Designing a minibinder against TonB

The starting design is a 92-residue minibinder with four helices, modelled against the protein TonB from Vibrio caribbeanicus.

Target sequence: MKLLGCFVLLMLTGCVNTVTEKVLEPSDQLMPERQVLPEYPSAAFSQKISGFVTVSFNIAKSGQVVDLKVVSSEPTGVFEQAALEAVNQWLYPPQGTTTPQKLTLYFRH

Starting design: EEEEEELEELKRIIRRFYRKIRRMIREGASKKEIYRAFRKFEREVRRFFEERGLESPRWHKYYNAIELALQQGNPRFLYNFFRNLLRILEEA

Binder helix 3 lies across TonB's Leu37–Glu39 loop, Phe45 and the Leu105–His109 stretch, while helix 4 meets TonB between Met31 and Leu37. Mutations always refer to the binder, and each mutant is built on the working design, the best so far. All structures and effects come from computed predictions of the interface, not from measurement.

1. Problem: What is the effect of p.Glu42Arg + p.Pro57Gly + p.Ala65Met + p.Ile88Lys? Solution: The modelled interface deteriorates. Binder Pro57 lay against TonB Phe45, Ala65 and Ile88 met TonB Leu37, and binder Glu42 had no steady partner. Bulk and charge may suit the leucine poorly, but the mutant cannot be placed reliably enough to check.

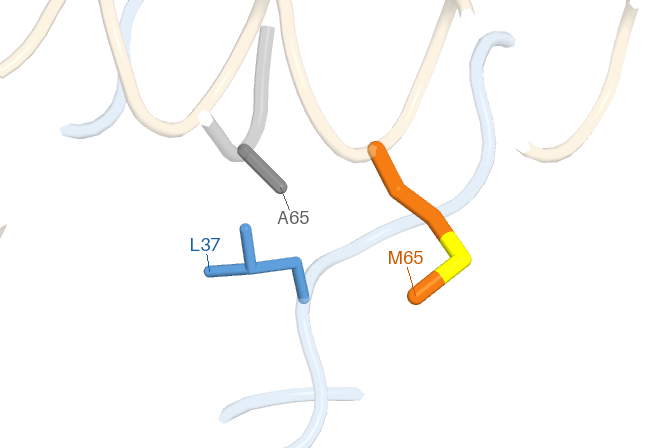
Binder p.Ala65Met beside TonB Leu37, with the old side chain gray, the new one orange and the target blue. Only one of the repeated predictions is pictured each time, with dashes for its possible hydrogen bonds; the discussion ignores those that don't recur across predictions.

2. Problem: How does p.Lys61Arg + p.Asn84Lys fare? Solution: It is predicted to be deleterious. Lys61 in helix 3 formed a salt bridge with TonB Glu39, and Asn84 in helix 4 hydrogen-bonded to the backbone of TonB Pro32. Longer side chains could upset either geometry, though the new pose is uncertain.

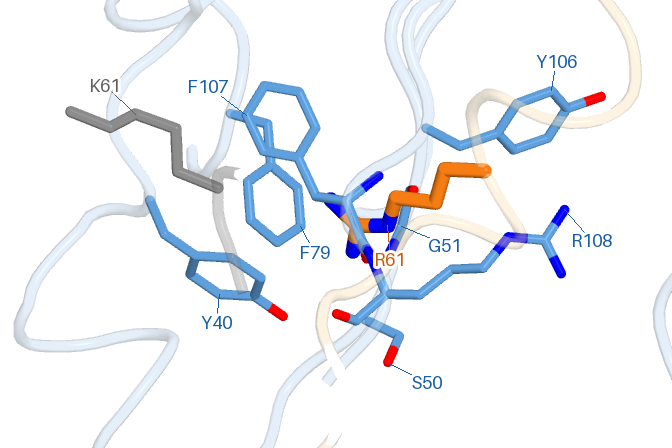
Binder p.Lys61Arg with TonB Tyr40, Tyr106, Phe107 and Arg108.

3. Problem: What follows from p.Glu55Thr + p.His60Phe? Solution: The modelled interaction gets weaker. Binder His60 rested on TonB Phe45 and His109, which the binder's loop residue Glu55 only grazed. A larger, nonpolar ring may fit badly here, but no dependable pose confirms it.

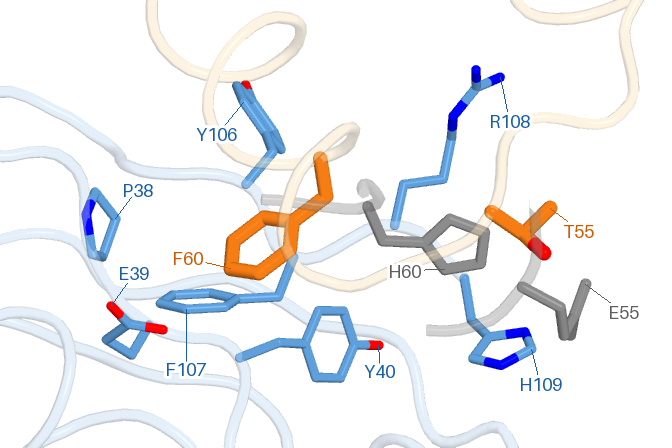
Binder p.Glu55Thr + p.His60Phe with TonB Tyr40, Arg108 and His109.

4. Problem: What does p.Leu85Ile + p.Glu91Pro do? Solution: The pair is computed to be unfavorable. In helix 4, Leu85 brushed TonB Leu37 and Glu91 had no lasting contact. The mutant's placement is unclear; proline and β-branched isoleucine may both strain the helix.

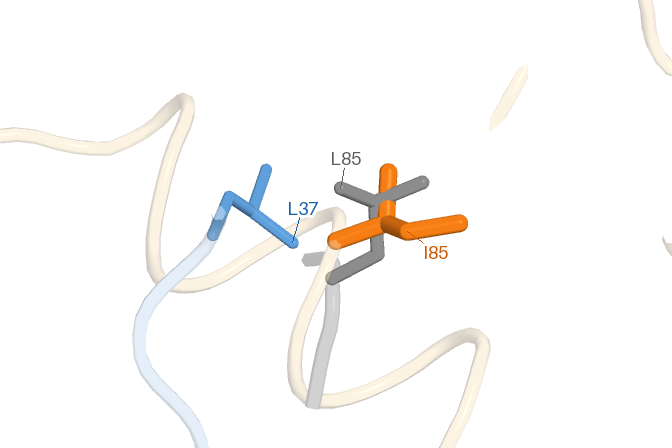
Binder p.Leu85Ile beside TonB Leu37.

5. Problem: How does p.Pro57Gln + p.Arg76Tyr compare? Solution: The modelled interface deteriorates, leaving no trustworthy pose. Binder Arg76 had no steady target contact, so the likelier cause is replacing the rigid helix 3 proline that sat against TonB Phe45.

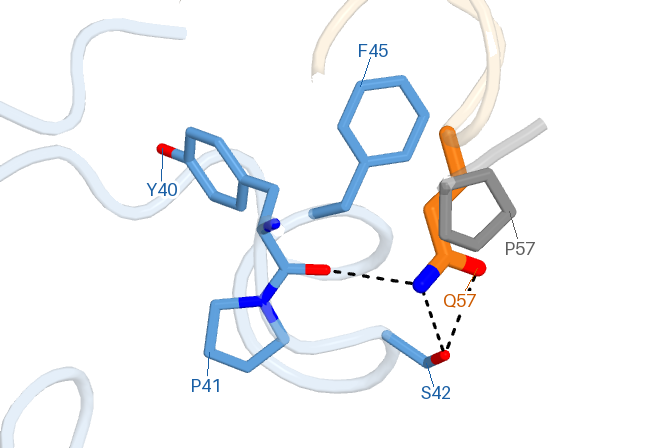
Binder p.Pro57Gln with TonB Tyr40 and Phe45.

6. Problem: What happens with p.Ala29Val + p.Glu55Asp? Solution: The modelled interface improves, and this becomes the working design. Both sites are in binder loops: position 29 still has no steady partner, and the shorter Asp55 still skims TonB Phe45 and His109. The binder shifts, but these contacts do not explain the gain.

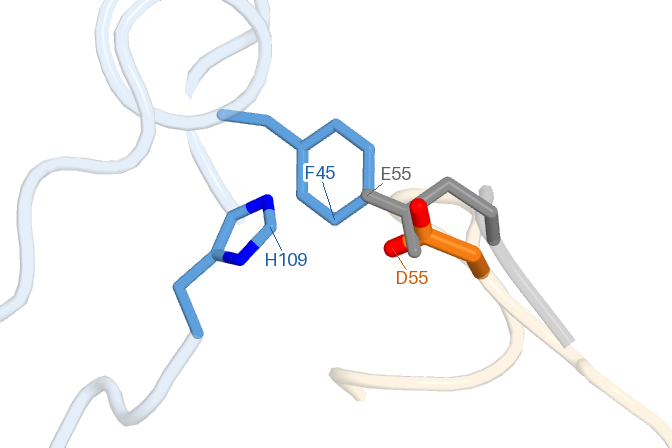
Binder p.Glu55Asp with TonB Phe45 and His109.

7. Problem: What is the effect of p.Lys31Arg + p.Phe77Arg + p.Asn84Tyr + p.Arg87Gln? Solution: It is predicted to be strongly deleterious. Binder Lys31 paired with TonB Glu25, Phe77 covered TonB Met31, Asn84 now bonded to TonB's Glu33 backbone, and Arg87 lay near TonB Arg34. With no reliable new pose, charge against methionine and bulk at 84 are only suspects.

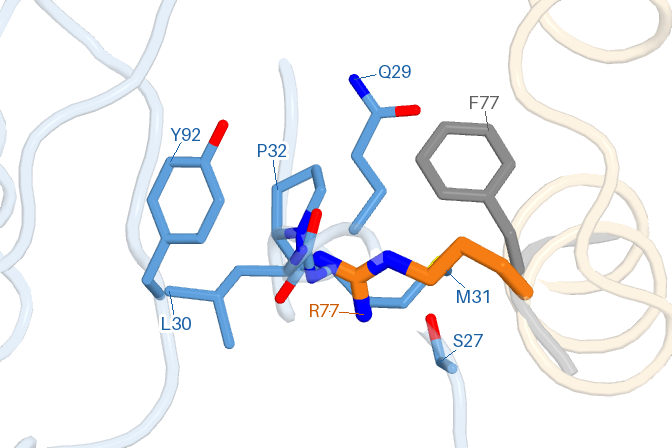
Binder p.Phe77Arg with TonB Gln29, Leu30, Met31 and Pro32.

8. Problem: What does p.Asp55Asn do alone? Solution: It is predicted to be neutral and is not kept. The amide grazes TonB Phe45 and His109 as the acid did, suggesting that charge matters little here. As the pose moves, binder Lys31 and Asn84 gain TonB Leu24 and Gln35 respectively, while binder His60 loses TonB Tyr40.

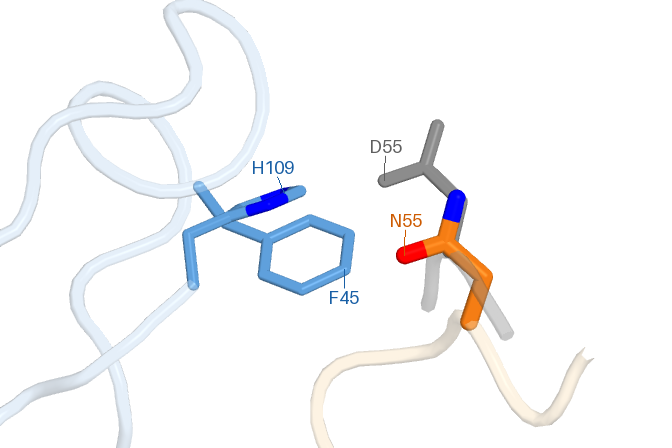
Binder p.Asp55Asn with TonB Phe45 and His109.

9. Problem: How does p.Lys31Gln + p.Arg87Glu fare? Solution: The modelled interaction is about as strong as before, so the working design stays. Binder position 31 trades its salt bridge with TonB Glu25 for packing against TonB Val23. Binder Glu87 removes a like-charge pairing with TonB Arg34 but finds no steady partner. Gains and losses may cancel.

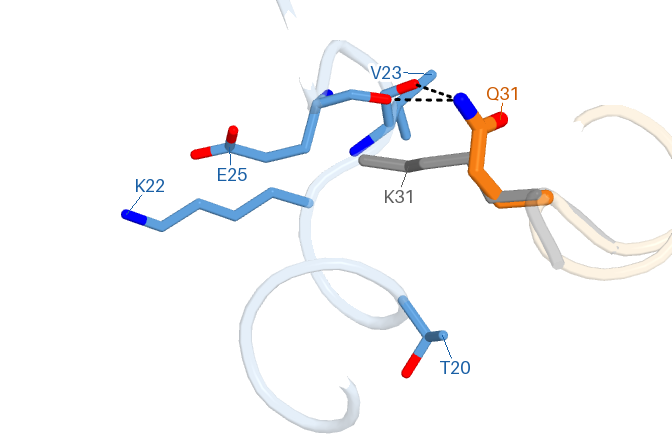
Binder p.Lys31Gln with TonB Val23 and Glu25.

10. Problem: What follows from p.Ser30Trp + p.Gln72Thr + p.Asn80Trp + p.Phe81His? Solution: The modelled interface deteriorates sharply. Binder Ser30 had no steady contact and Gln72 only brushed TonB Gln29, whereas Asn80 and Phe81 lay against TonB Met31 and Gln35 respectively. Disturbed helix 4 packing is plausible, although the mutant's position is unresolved.

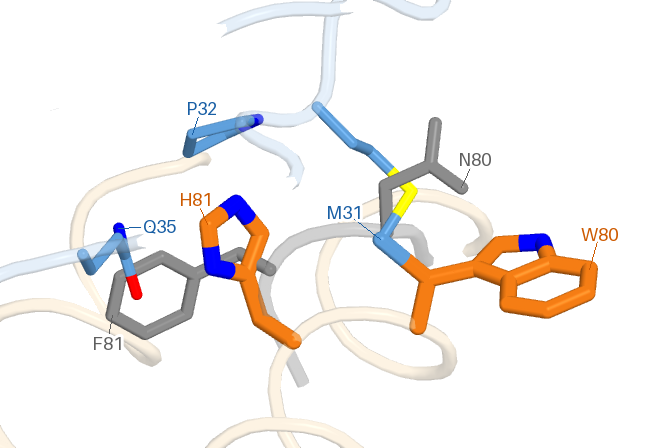
Binder p.Asn80Trp + p.Phe81His with TonB Met31, Pro32 and Gln35.

11. Problem: What happens with p.Phe77Tyr + p.Asn84Gln? Solution: The pair is computed to be favorable and is carried forward. Where binder Phe77 met only TonB Met31, tyrosine spans TonB Gln29 through Pro32. Binder Gln84 hydrogen-bonds to the backbone of TonB Pro32 as well as Glu33, and binder Lys31 gains TonB Leu24. Similar chemistry with more reach seems to suit this target loop.

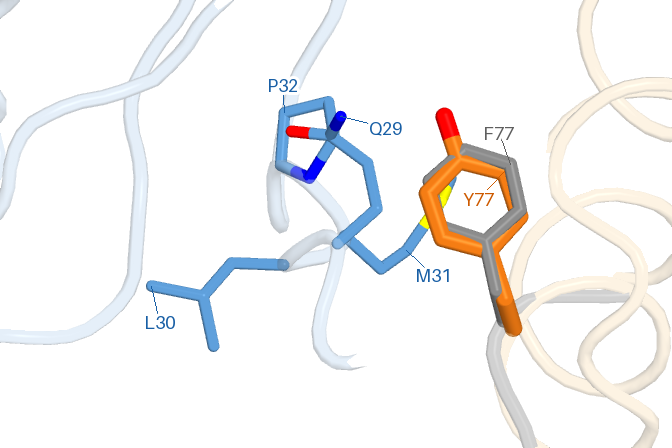
Binder p.Phe77Tyr with TonB Gln29, Leu30, Met31 and Pro32.

12. Problem: How does p.Leu68His + p.Gln71Arg compare? Solution: The modelled interaction gets stronger, and both mutations are kept. In helix 3, position 68 exchanges packing against TonB Leu105 for a hydrogen bond to TonB's Thr104 backbone. Position 71 stays on TonB Tyr106 but brings positive charge near TonB Arg108, and binder Lys31 leaves TonB Leu24. The new bond to the strand may outweigh these costs.

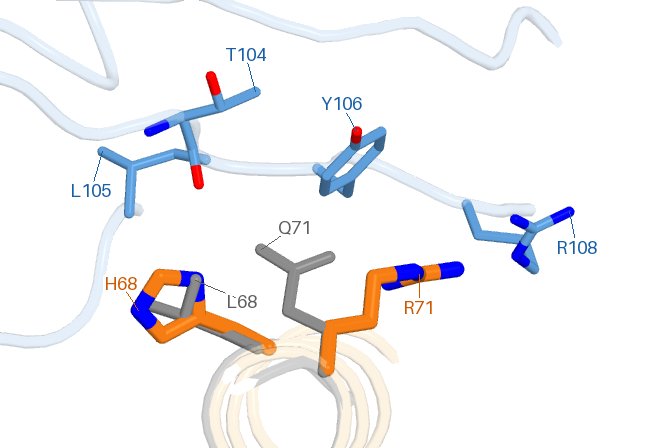
Binder p.Leu68His + p.Gln71Arg with TonB Thr104, Leu105, Tyr106 and Arg108.

13. Problem: What does p.Lys61Leu + p.Tyr77Trp + p.Phe81His + p.Gln84His do? Solution: It is computed to be highly unfavorable, with no credible pose. Leucine cannot keep binder Lys61's salt bridge to TonB Glu39. The other mutations alter helix 4 residues that engaged TonB Leu30, Met31, Pro32 and Gln35, so blame cannot be assigned singly.

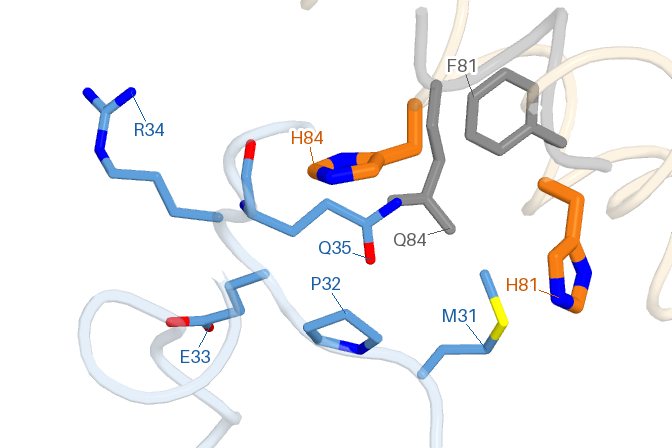
Binder p.Phe81His + p.Gln84His with TonB Met31 through Gln35.

14. Problem: What is the effect of p.His60Ala? Solution: It is predicted to be beneficial and joins the working design. Histidine touched TonB Phe45 and His109 and bonded to TonB's Arg108 backbone; alanine nestles against TonB Tyr40 and Phe45. Binder Tyr63 takes over that backbone bond, Asp55 settles onto TonB Phae45, and Arg71 no longer crowds TonB Arg108. The small side chain probably lets helix 3 seat better.

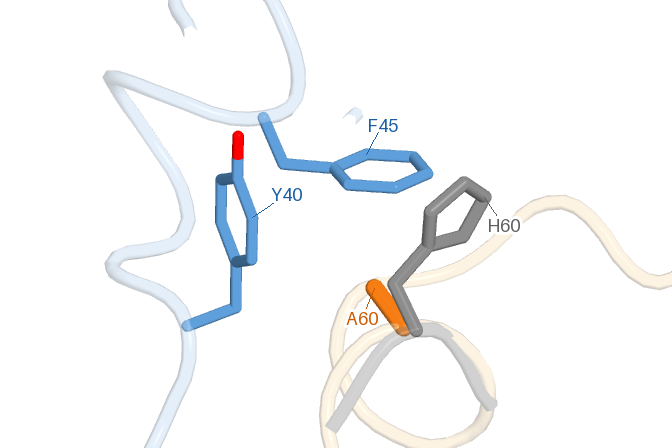
Binder p.His60Ala with TonB Tyr40 and Phe45.

15. Problem: How does p.Glu1Ser + p.Lys31Glu + p.Tyr35Arg + p.Phe82Leu fare? Solution: The modelled interface improves, and all four are retained. None of these binder sites had a steady contact, and only Arg35 in helix 2 gains one, against TonB Leu24. Binder Tyr63 loses its bond to TonB's Arg108 backbone. Arginine's long aliphatic stem may help, but its contribution is not isolated.

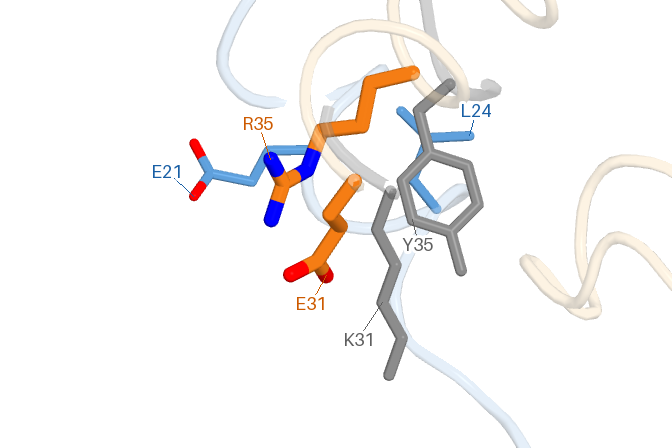
Binder p.Lys31Glu + p.Tyr35Arg with TonB Glu21 and Leu24.

16. Problem: What follows from p.Gln72Glu + p.Asn74Gly? Solution: The modelled interaction gets weaker. Binder Gln72 lightly touched TonB Val23, Glu25, Pro26, Ser27 and Gln29, and binder Asn74 skimmed TonB Ser27; neither replacement holds a contact. Binder Pro57 also leaves TonB Tyr40, and Arg71 again approaches TonB Arg108, suggesting a poorer seating.

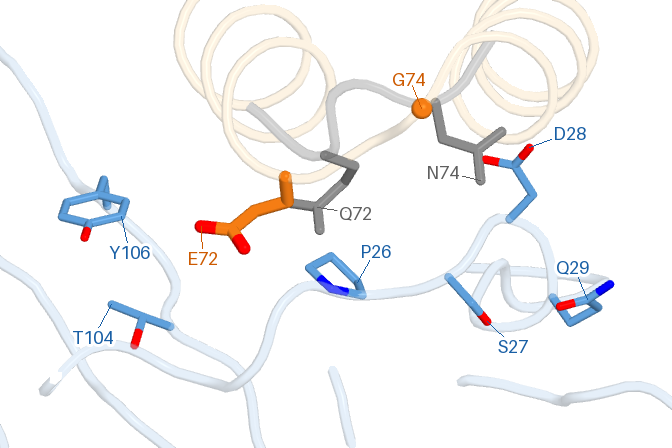
Binder p.Gln72Glu + p.Asn74Gly with TonB Pro26, Ser27, Asp28 and Gln29.

17. Problem: What happens with p.Glu8Arg? Solution: The modelled interface is rated about the same, and the mutation is left behind. Although the pose shifts, this helix 1 position has no steady target contact with either charge, which probably explains the indifference.

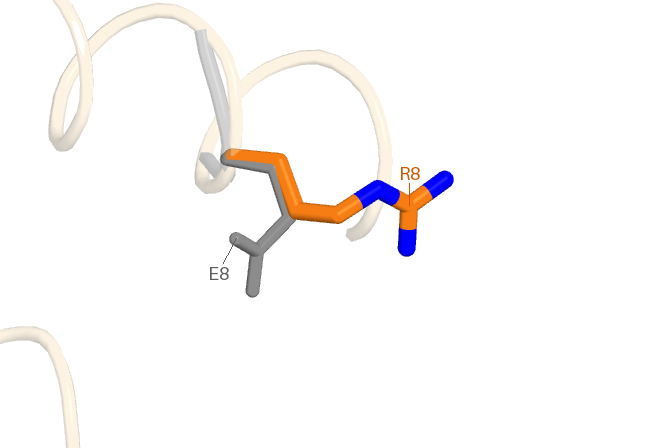
Binder p.Glu8Arg, with no TonB residue near enough to draw.

18. Problem: How does p.Tyr63Gly + p.Gly73Thr compare? Solution: The pair is predicted to be deleterious. Binder Tyr63's packing and hydrogen bond with TonB Arg108 vanish, as does the backbone-to-backbone bond between binder Gly73 and TonB Val23. Binder Arg71 also nears TonB Arg108. Threonine may resist a loop shape that glycine allows, but either loss could matter.

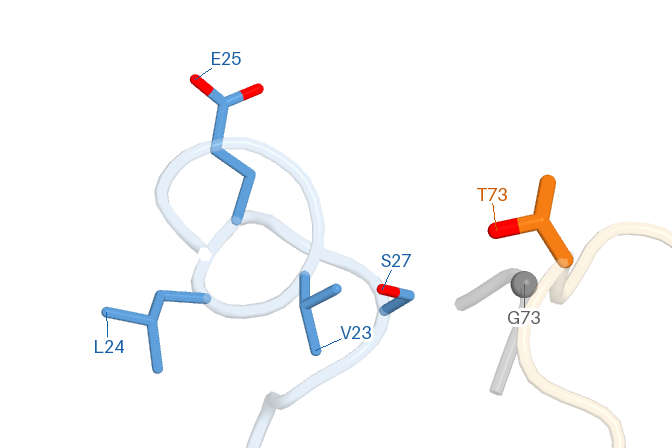
Binder p.Gly73Thr with TonB Val23, Leu24, Glu25 and Ser27.

19. Problem: What does p.Gln72Glu do alone? Solution: It is computed to be unfavorable. Of glutamine's light contacts, only TonB Gln29 remains, and binder Arg71 moves near TonB Arg108. Repulsion from the acidic target loop around Glu25 would fit both this result and mutant 16.

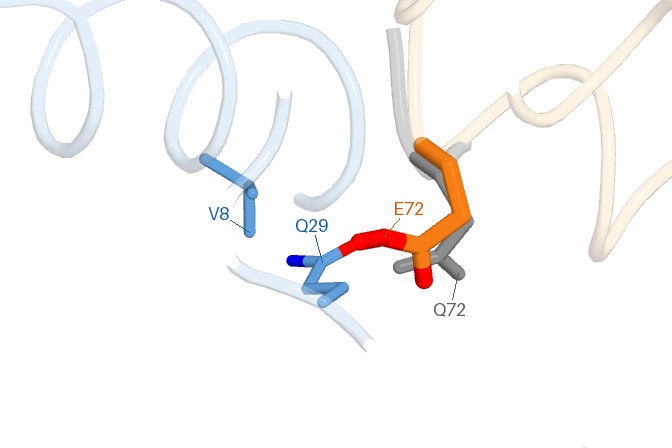
Binder p.Gln72Glu with TonB Val8 and Gln29.

The best design overall is mutant 15, which also carries the mutations of mutants 6, 11, 12 and 14. Its interface is confidently predicted and is computed to be far better than the starting one.

Final design: SEEEEELEELKRIIRRFYRKIRRMIREGVSEKEIRRAFRKFEREVRRFFEERGLDSPRWAKYYNAIEHALRQGNPRYLYNFLRQLLRILEEA

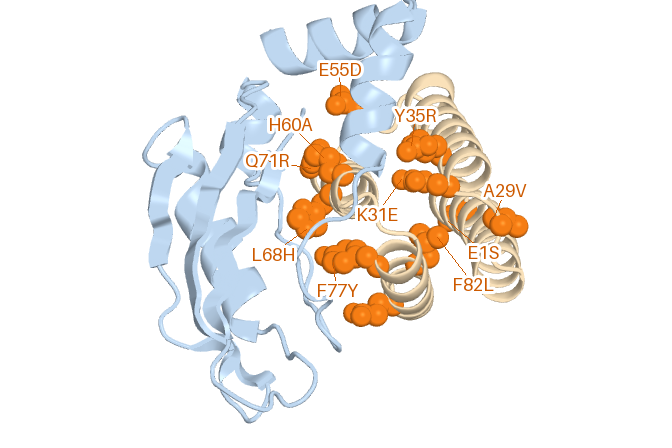
The final complex, with TonB pale blue, the binder pale orange and side chains that differ from the start as orange spheres.

The predictions favor a binder whose helices 3 and 4 carry the interface. In helix 3, that means compact Pro57 and Ala60 against TonB Tyr40 and Phe45, positive Lys61 opposite TonB Glu39, and hydrogen-bonding Tyr63 and Asn64 at TonB Arg108. Binder His68 and Arg71 finish packed against TonB Leu105 and Tyr106, while binder Tyr62, Ala65 and Ile88 give TonB Leu37 a nonpolar surround.

In helix 4, the models favor aromatic Tyr77 and Phe81, with Asn80, around TonB Met31, and an amide at 84 that reaches the target loop's backbone. Binder Arg35 and Phe38 add packing against TonB Leu24, and Gly73 adds a backbone bond to TonB Val23.

The clearest predicted preferences, each isolated by a single mutation, are alanine over histidine at binder position 60 and glutamine over glutamate at 72. Combined mutants argue more tentatively against replacing binder Pro57, Lys61, Tyr63, Gly73 or Phe81, placing charge at 77 or 88, or putting lysine or a ring at 84.